Mutations in an antibody Fv against an HTH merR-type domain-containing protein

The target was an HTH merR-type domain-containing protein from Phycisphaerae.

Target sequence: MLTDNVIPRLTTPGVIARRLGQPLHRVLYVLRTRSYISPVAKAGTLRLYDSDAVSAVEQELVAIDAGNNGRDQGRSGKGDKK

Starting heavy (HC) and light (LC) chain variable domains, each numbered sequentially: VH: EVQLVESGGGLIQPGGSLRLSCVVSGFTFSSYDFSWIRQAPGKGLEWVSVIDIRGYTNYADSVKGRFTISRDSSQNTLYLQMNSLRAEDTAVYYCARYLFYDIAWGQGTLVTVSS VL: DIQMTQSPSPLSASVGDRVTITCQASQDIDIYVNWYQQKPGKAPKLLIHDASKLQAGVPSRFSGSGSGTDFTFTISSLQPEDIATYYCQQTFELPWTFGGGTKVEIK

Backbone model:
Amino acid sequence: MLTDNVIPRLTTPGVIARRLGQPLHRVLYVLRTRSYISPVAKAGTLRLYDSDAVSAVEQELVAIDAGNNGRDQGRSGKGDKK
Amino acid sequence: EVQLVESGGGLIQPGGSLRLSCVVSGFTFSSYDFSWIRQAPGKGLEWVSVIDIRGYTNYADSVKGRFTISRDSSQNTLYLQMNSLRAEDTAVYYCARYLFYDIAWGQGTLVTVSS
Amino acid sequence: DIQMTQSPSPLSASVGDRVTITCQASQDIDIYVNWYQQKPGKAPKLLIHDASKLQAGVPSRFSGSGSGTDFTFTISSLQPEDIATYYCQQTFELPWTFGGGTKVEIK
């Protein structure tokens, strides 16, 4: 099992957008405003991310799209439960 | 009509504490990220803090450990708790909402830190 | 932190003049620059996002261009109501940082 000893699998914001089926500007907004989503590498100004970041971006966009209907709550995902 | 109204500014001595409020109306509070931005008298704009819709926060280095941003959607209110105030914290403090390109600012509240 | 160096400051011009303000970022920030107008005693108003995209309701005499490190904001024909201080802001990474401002005055 190789865990961190080679070049980790890295993605660009453009690849994240394609994987999630999202416009790039929405992905970039999340990456630039959610400081807990950290790049794992940089190449010049290009920020590179791992699979944890892809999942985090997806969760943030779901929360944004849910609108939260006045609930400032610990529930992720909108309208799913309550 | 979108409104953001800051309050809680005033004159305070160095080392003191102050809590700013930003009460919003005309939009769904829980749908937006919020920031505080400040402007020292006669000077430019400086970003202070941000809080996202899930409650994650970030701060400018100049205020980390002294300022705390928070939000309360039940009261449609954003807060900035300011502790250990210094003269260089003197500024008009604006709240702003953000969602992608949708950005709106309040009119600001003045904080003066002076002996 | 990304520094934004804005020039000129101040700027004096006549009504009808073409006004050009520049910002230079300390690193490549792609297109991620906003431009704000601030009138005395008022909050900043967003005019342009992503270097060149006008906000709704902003008059077409305002424009922006640039990418990488060099950005330009232009008022094609200065009007009396355009007297204000203008700020660039990078939105590429936290902390968001602003240029020092350009106060536009009438000669």

All structures and binding effects are model predictions, and experiments might show otherwise.

Round 1. HC F100N replaced a CDR-H3 ring that lay against target His25, Arg26, Tyr29 and Ile64, and LC W96V replaced one touching target Thr33. The pair left the predicted hold on the target far looser than in the starting baseline. No reliable binding pose emerged. Both mutations shrank aromatic side chains, probably removing needed nonpolar surface.

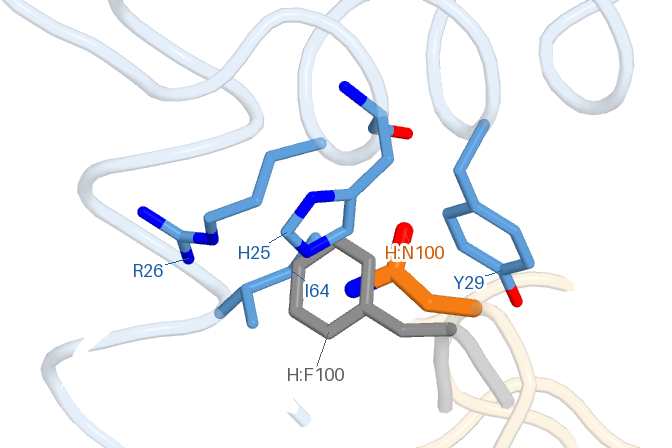
HC F100N beside target His25, Arg26, Tyr29 and Ile64, with the old side chain gray, the new one orange and target residues blue. Each close-up shows one of several predicted models, with close polar atoms joined by dashes; only those that persist from model to model count as bonds in the text.

Round 2. HC L99F enlarged a leucine resting on target Ile64, while HC F100G removed the neighboring ring. The predicted effect on binding was severely detrimental, and the Fv could not be placed with confidence. A phenylalanine one position earlier apparently could not substitute for HC Phe100, and glycine may also have loosened the loop.

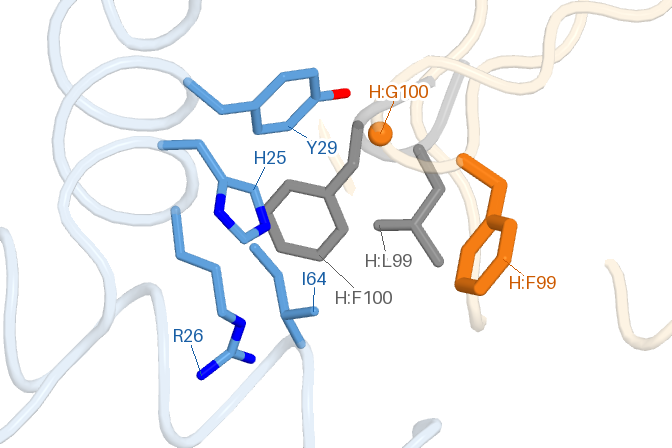
HC L99F and F100G laid onto the earlier pose, near target His25, Arg26, Tyr29 and Ile64.

Round 3. HC T28H altered a CDR-H1 residue that grazed target Gly67, and HC Y101P one that packed against target His25. The variant showed reduced predicted binding. HC His28 reached target Gly70 and Arg71, but HC Pro101 made no stable contact, and HC Phe100 lost target Arg26 and Ile64. Proline restricts the backbone and may have displaced the adjacent ring.

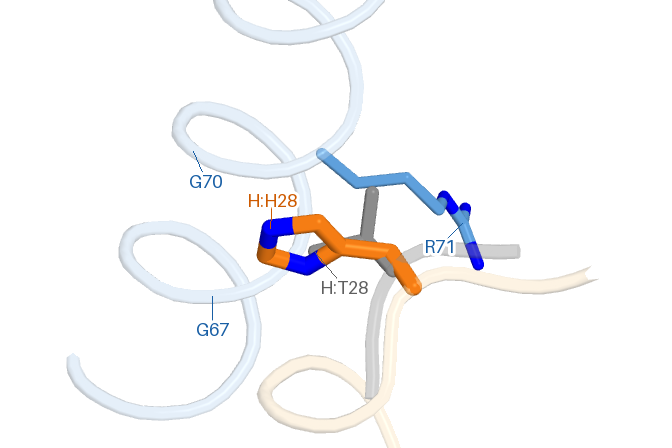
HC T28H with target Gly67, Gly70 and Arg71.

Round 4. HC D33N neutralized an aspartate that hydrogen-bonded to target Tyr29 and formed a salt bridge with target Arg34. HC F100Y added a hydroxyl to the ring between the target's Tyr29 and Ile64 helices. When both were introduced, predicted binding was greatly weakened, with no dependable pose. The lost charge, a poorly accommodated hydroxyl or both could have been responsible.

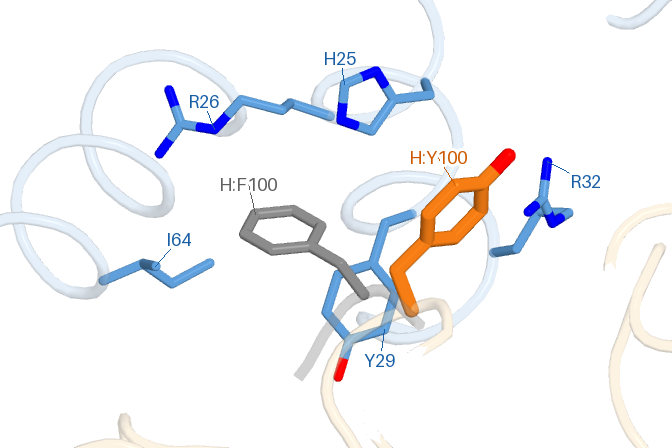
HC F100Y laid onto the earlier pose, among target His25, Arg26, Tyr29, Arg32 and Ile64.

Round 5. HC Y56F removed the hydroxyl from a CDR-H2 ring lying on target Tyr36, and HC Y98R replaced a CDR-H3 residue whose backbone hydrogen-bonded to target Tyr29. The result was likely a better binder and became the baseline. HC Phe56 kept its contact, and HC Arg98 packed against target Tyr29 despite the like charge of target Arg32 nearby. New hydrogen bonds, from HC Arg54 to target Tyr36 and from the HC Phe100 backbone to target Tyr29, may have outweighed lost packing at target His25 and Leu28.

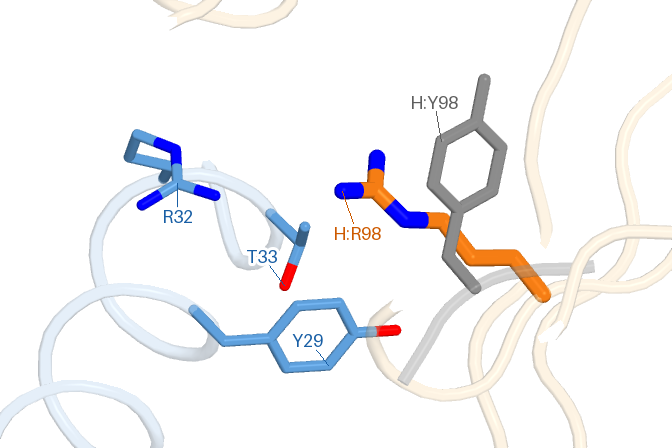
HC Y98R with target Tyr29, Arg32 and Thr33.

Round 6. HC R54H replaced an arginine that formed a salt bridge with target Glu60 and contacted target Tyr36 and Ala63. LC T91E altered a residue bonded through its backbone to target Arg32. The modelled hold stayed about as it was, and the baseline was kept. In a shifted pose, HC His54 hydrogen-bonded to target Glu60, which may have offset the lost salt bridge. LC Glu91 retained the backbone bond, which needs no particular side chain.

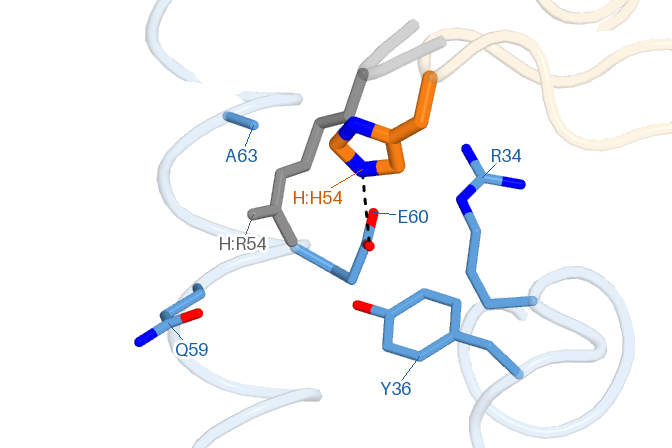
HC R54H with target Arg34, Tyr36, Gln59, Glu60 and Ala63.

Round 7. HC R54G removed the side chain spanning target Tyr36, Glu60 and Ala63, and HC F56Y restored the tyrosine facing target Tyr36. The computed effect was detrimental. HC Tyr56 packed much as before, but HC Gly54 had no lasting contact, and the HC Phe100 backbone bond to target Tyr29 disappeared. Leaving the helix around target Glu60 uncovered was a plausible cause.

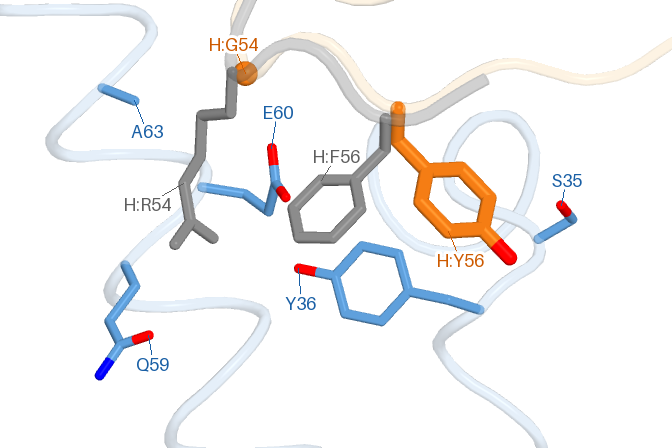
HC R54G and F56Y with target Ser35, Tyr36, Gln59, Glu60 and Ala63.

Round 8. HC S31R lengthened a residue hydrogen-bonded to the backbone of target Gly67, and LC F92W enlarged a CDR-L3 ring lying on target Arg47. The variant showed improved predicted binding and was carried forward. The pose shifted, with HC Arg31 packing along target Gly67 and Asn68 and hydrogen-bonding to the latter. LC Trp92 covered target Thr45 and Arg47 and bonded to the arginine through its backbone. Greater reach at either edge of the site could explain the gain.

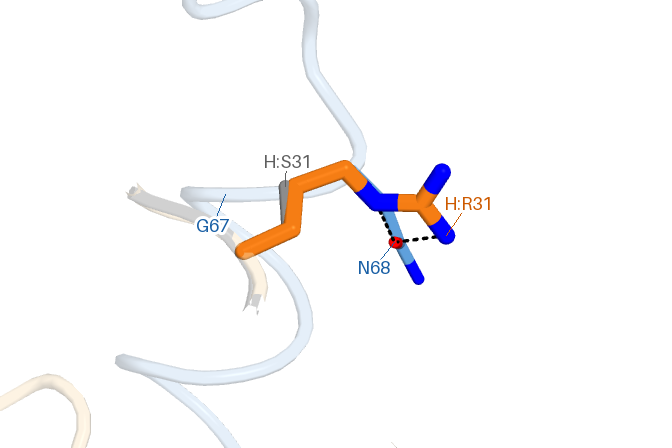
HC S31R near target Gly67 and Asn68, with the old binder laid onto the new pose.

Round 9. HC R98D reversed the charge of the residue lying on target Tyr29 near Arg32, and LC W92F reduced the ring covering target Thr45 and Arg47. With these in the baseline, modelled binding was weakened. The pose moved, HC Asp98 only brushed target Tyr29, and LC Phe92 lost target Thr45. Although aspartate removed a repulsion and HC Tyr101 gained contacts, the lost packing seemed to matter more.

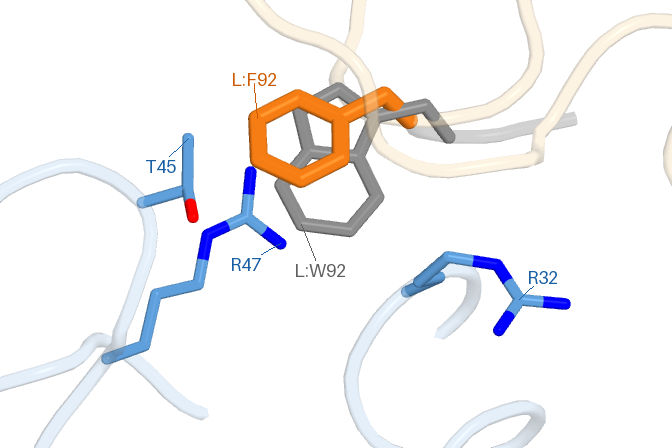
LC W92F with target Arg32, Thr45 and Arg47.

Round 10. HC F27M changed a residue with no steady target contact, and HC R98Y returned the arginine on target Tyr29 to tyrosine. This was likely a poorer binder than the baseline. HC Met27 also stayed clear of the target. In a shifted pose, HC Tyr98 took over the backbone bond to target Tyr29 from HC Phe100, and LC Trp96 lost target Thr33. Arginine may have positioned CDR-H3 better, though methionine could have disturbed CDR-H1 indirectly.

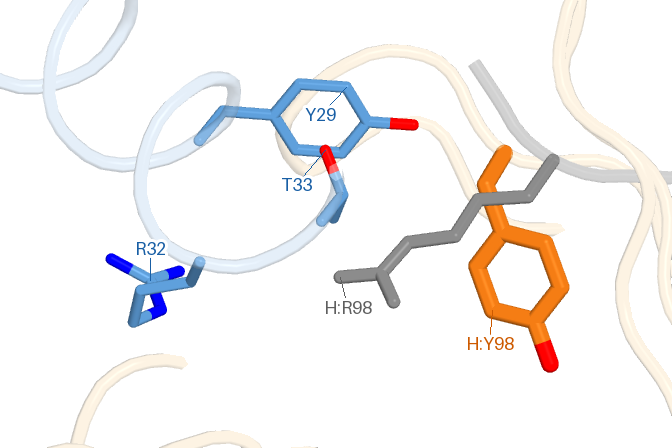
HC R98Y with target Tyr29, Arg32 and Thr33.

Round 11. HC D52A trimmed an aspartate that touched target Arg34 but lay close to the like-charged target Glu60. LC D30Q changed a CDR-L1 residue without stable contacts. The pair left the predicted hold tighter and became the baseline. HC Ala52 scarcely met target Arg34, but the pose adjusted so that HC Phe56 packed there and HC Arg54 hydrogen-bonded to target Gln59. LC Gln30 packed against and hydrogen-bonded to target Thr45. Both relief of repulsion and the added contacts may have helped.

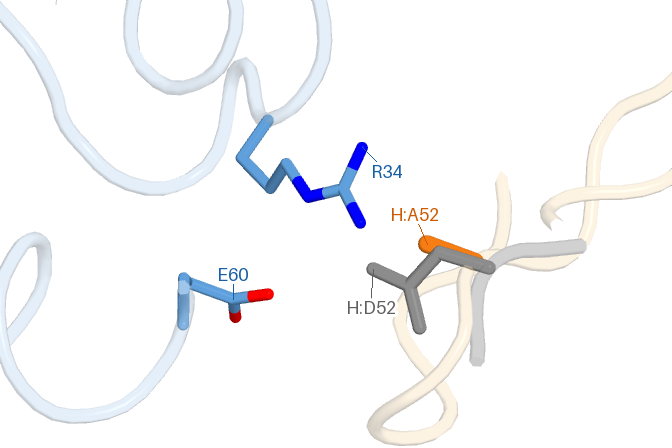
HC D52A with target Arg34 and Glu60.

Round 12. HC A52P altered the alanine grazing target Arg34, and LC Y32G removed a ring that packed against and hydrogen-bonded to target Arg32. The predicted effect was strongly detrimental. HC Pro52 lightly touched target Thr33 and Arg34, while LC Gly32 held no contact. HC Arg31 also lost target Gly67, and HC Arg54 its bond to target Gln59. Uncovering target Arg32 was probably costly, and proline may have distorted CDR-H2.

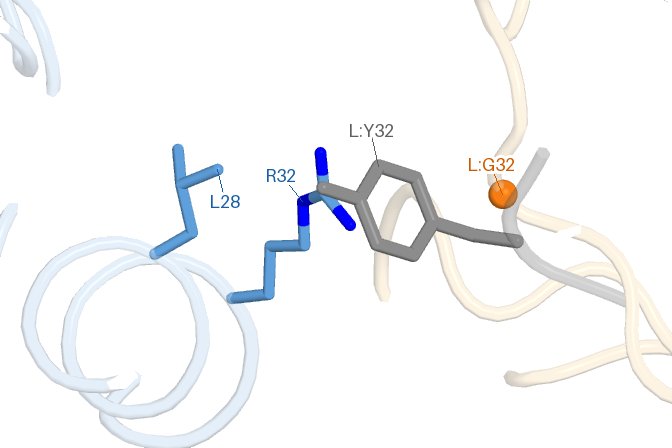
LC Y32G with target Leu28 and Arg32.

Round 13. HC I53Q and HC L99E made polar two side chains that packed against target Ile64. The variant showed reduced binding in the model. HC Gln53 touched target Ala63 and Ile64 and hydrogen-bonded to the Ile64 backbone, but HC Glu99 only skimmed target Tyr29 and Ile64. LC Tyr32 lost its hydrogen bond to target Arg32. A carboxylate, costly to strip of water, probably suited this nonpolar patch poorly.

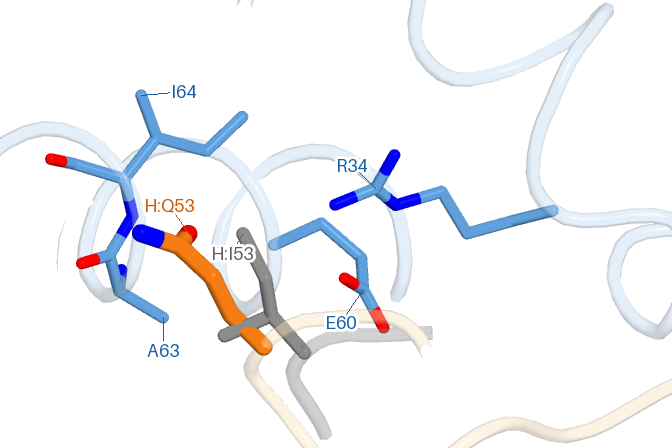
HC I53Q with target Arg34, Glu60, Ala63 and Ile64.

Round 14. HC F56L replaced the ring along the target's Arg34–Tyr36 loop, and HC R98L the arginine on target Tyr29. When they were introduced, predicted binding was weakened. HC Leu98 still touched target Tyr29, but HC Leu56 missed target Tyr36, and HC Arg54 lost its bonds to target Tyr36 and Gln59. The ring may have supported that network, although the two mutations were not separated.

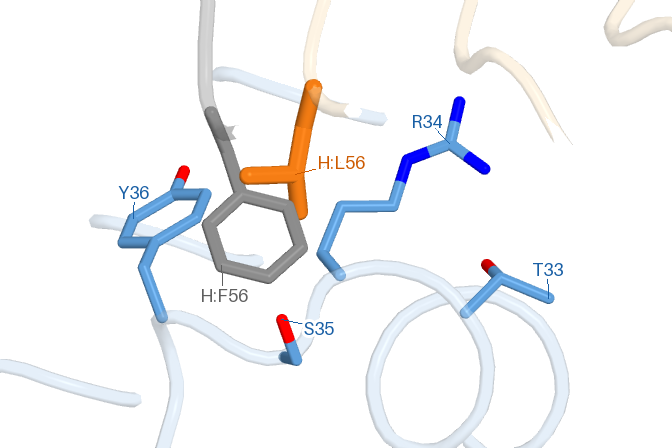
HC F56L with target Thr33, Arg34, Ser35 and Tyr36.

Round 15. HC R54Y replaced the arginine bonded to target Tyr36, Gln59 and Glu60, and LC Y32W the tyrosine bonded to target Arg32. The variant was likely on par with the baseline and was not adopted. Both new rings lacked those polar bonds, but HC Tyr54 packed against target Gln59, Glu60 and Ala63, and LC Trp32 against target Leu28 and Arg32. Broad aromatic contact apparently compensated.

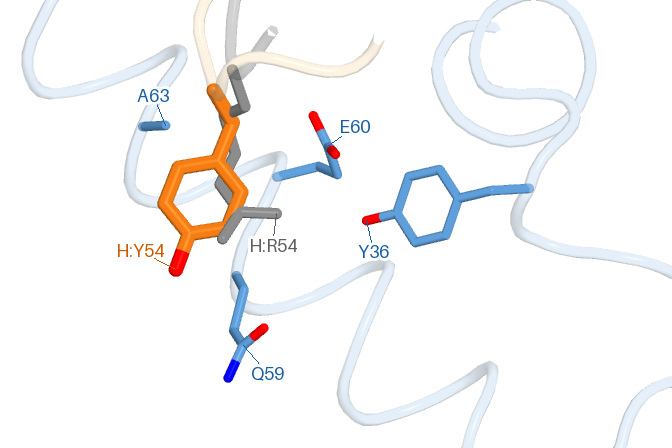
HC R54Y with target Tyr36, Gln59, Glu60 and Ala63.

The best design came from round 11 and carried HC S31R, D52A, Y56F and Y98R with LC D30Q and F92W. It was predicted to bind far better than the start, with a confidently modelled interface.

Final sequence: VH: EVQLVESGGGLIQPGGSLRLSCVVSGFTFSRYDFSWIRQAPGKGLEWVSVIAIRGFTNYADSVKGRFTISRDSSQNTLYLQMNSLRAEDTAVYYCARRLFYDIAWGQGTLVTVSS VL: DIQMTQSPSPLSASVGDRVTITCQASQDIQIYVNWYQQKPGKAPKLLIHDASKLQAGVPSRFSGSGSGTDFTFTISSLQPEDIATYYCQQTWELPWTFGGGTKVEIK

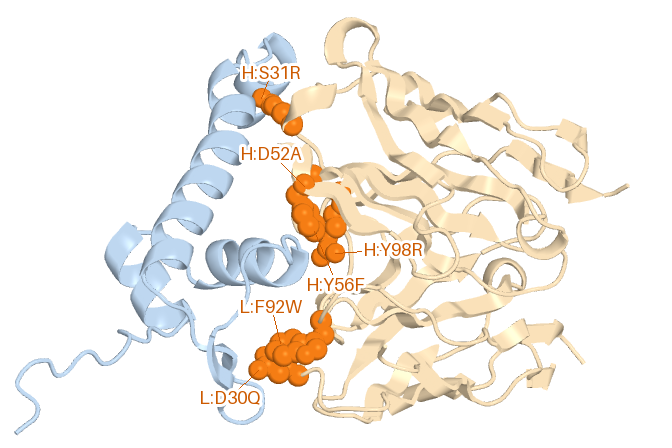
The final complex, with the target pale blue, the binder pale orange and side chains that differ from the start as orange spheres.

Because mutations came in pairs, preferences at single positions remained inferences. At the center, the predictions favored HC Phe100 against target Arg26, Tyr29 and Ile64, nonpolar HC Ile53 and Leu99 on target Ile64, and HC Arg98 on target Tyr29. Around the target's Arg34–Tyr36 loop they favored acidic HC Asp33, aromatic HC Phe56 and a small, uncharged HC residue 52. HC position 54 called for a side chain able to reach target Glu60, with histidine and tyrosine variants comparable to arginine.

Elsewhere, the predictions favored an aromatic LC residue 32 on target Arg32, LC Trp92 and Gln30 over the target Thr45–Arg47 region, and HC Arg31 along target Gly67. LC Glu93, paired with target Arg47, was retained but never varied. They argued against replacing HC Phe100, putting glycine in place of contacting side chains, placing proline at HC 52 or 101, and introducing acids at HC 98 or 99.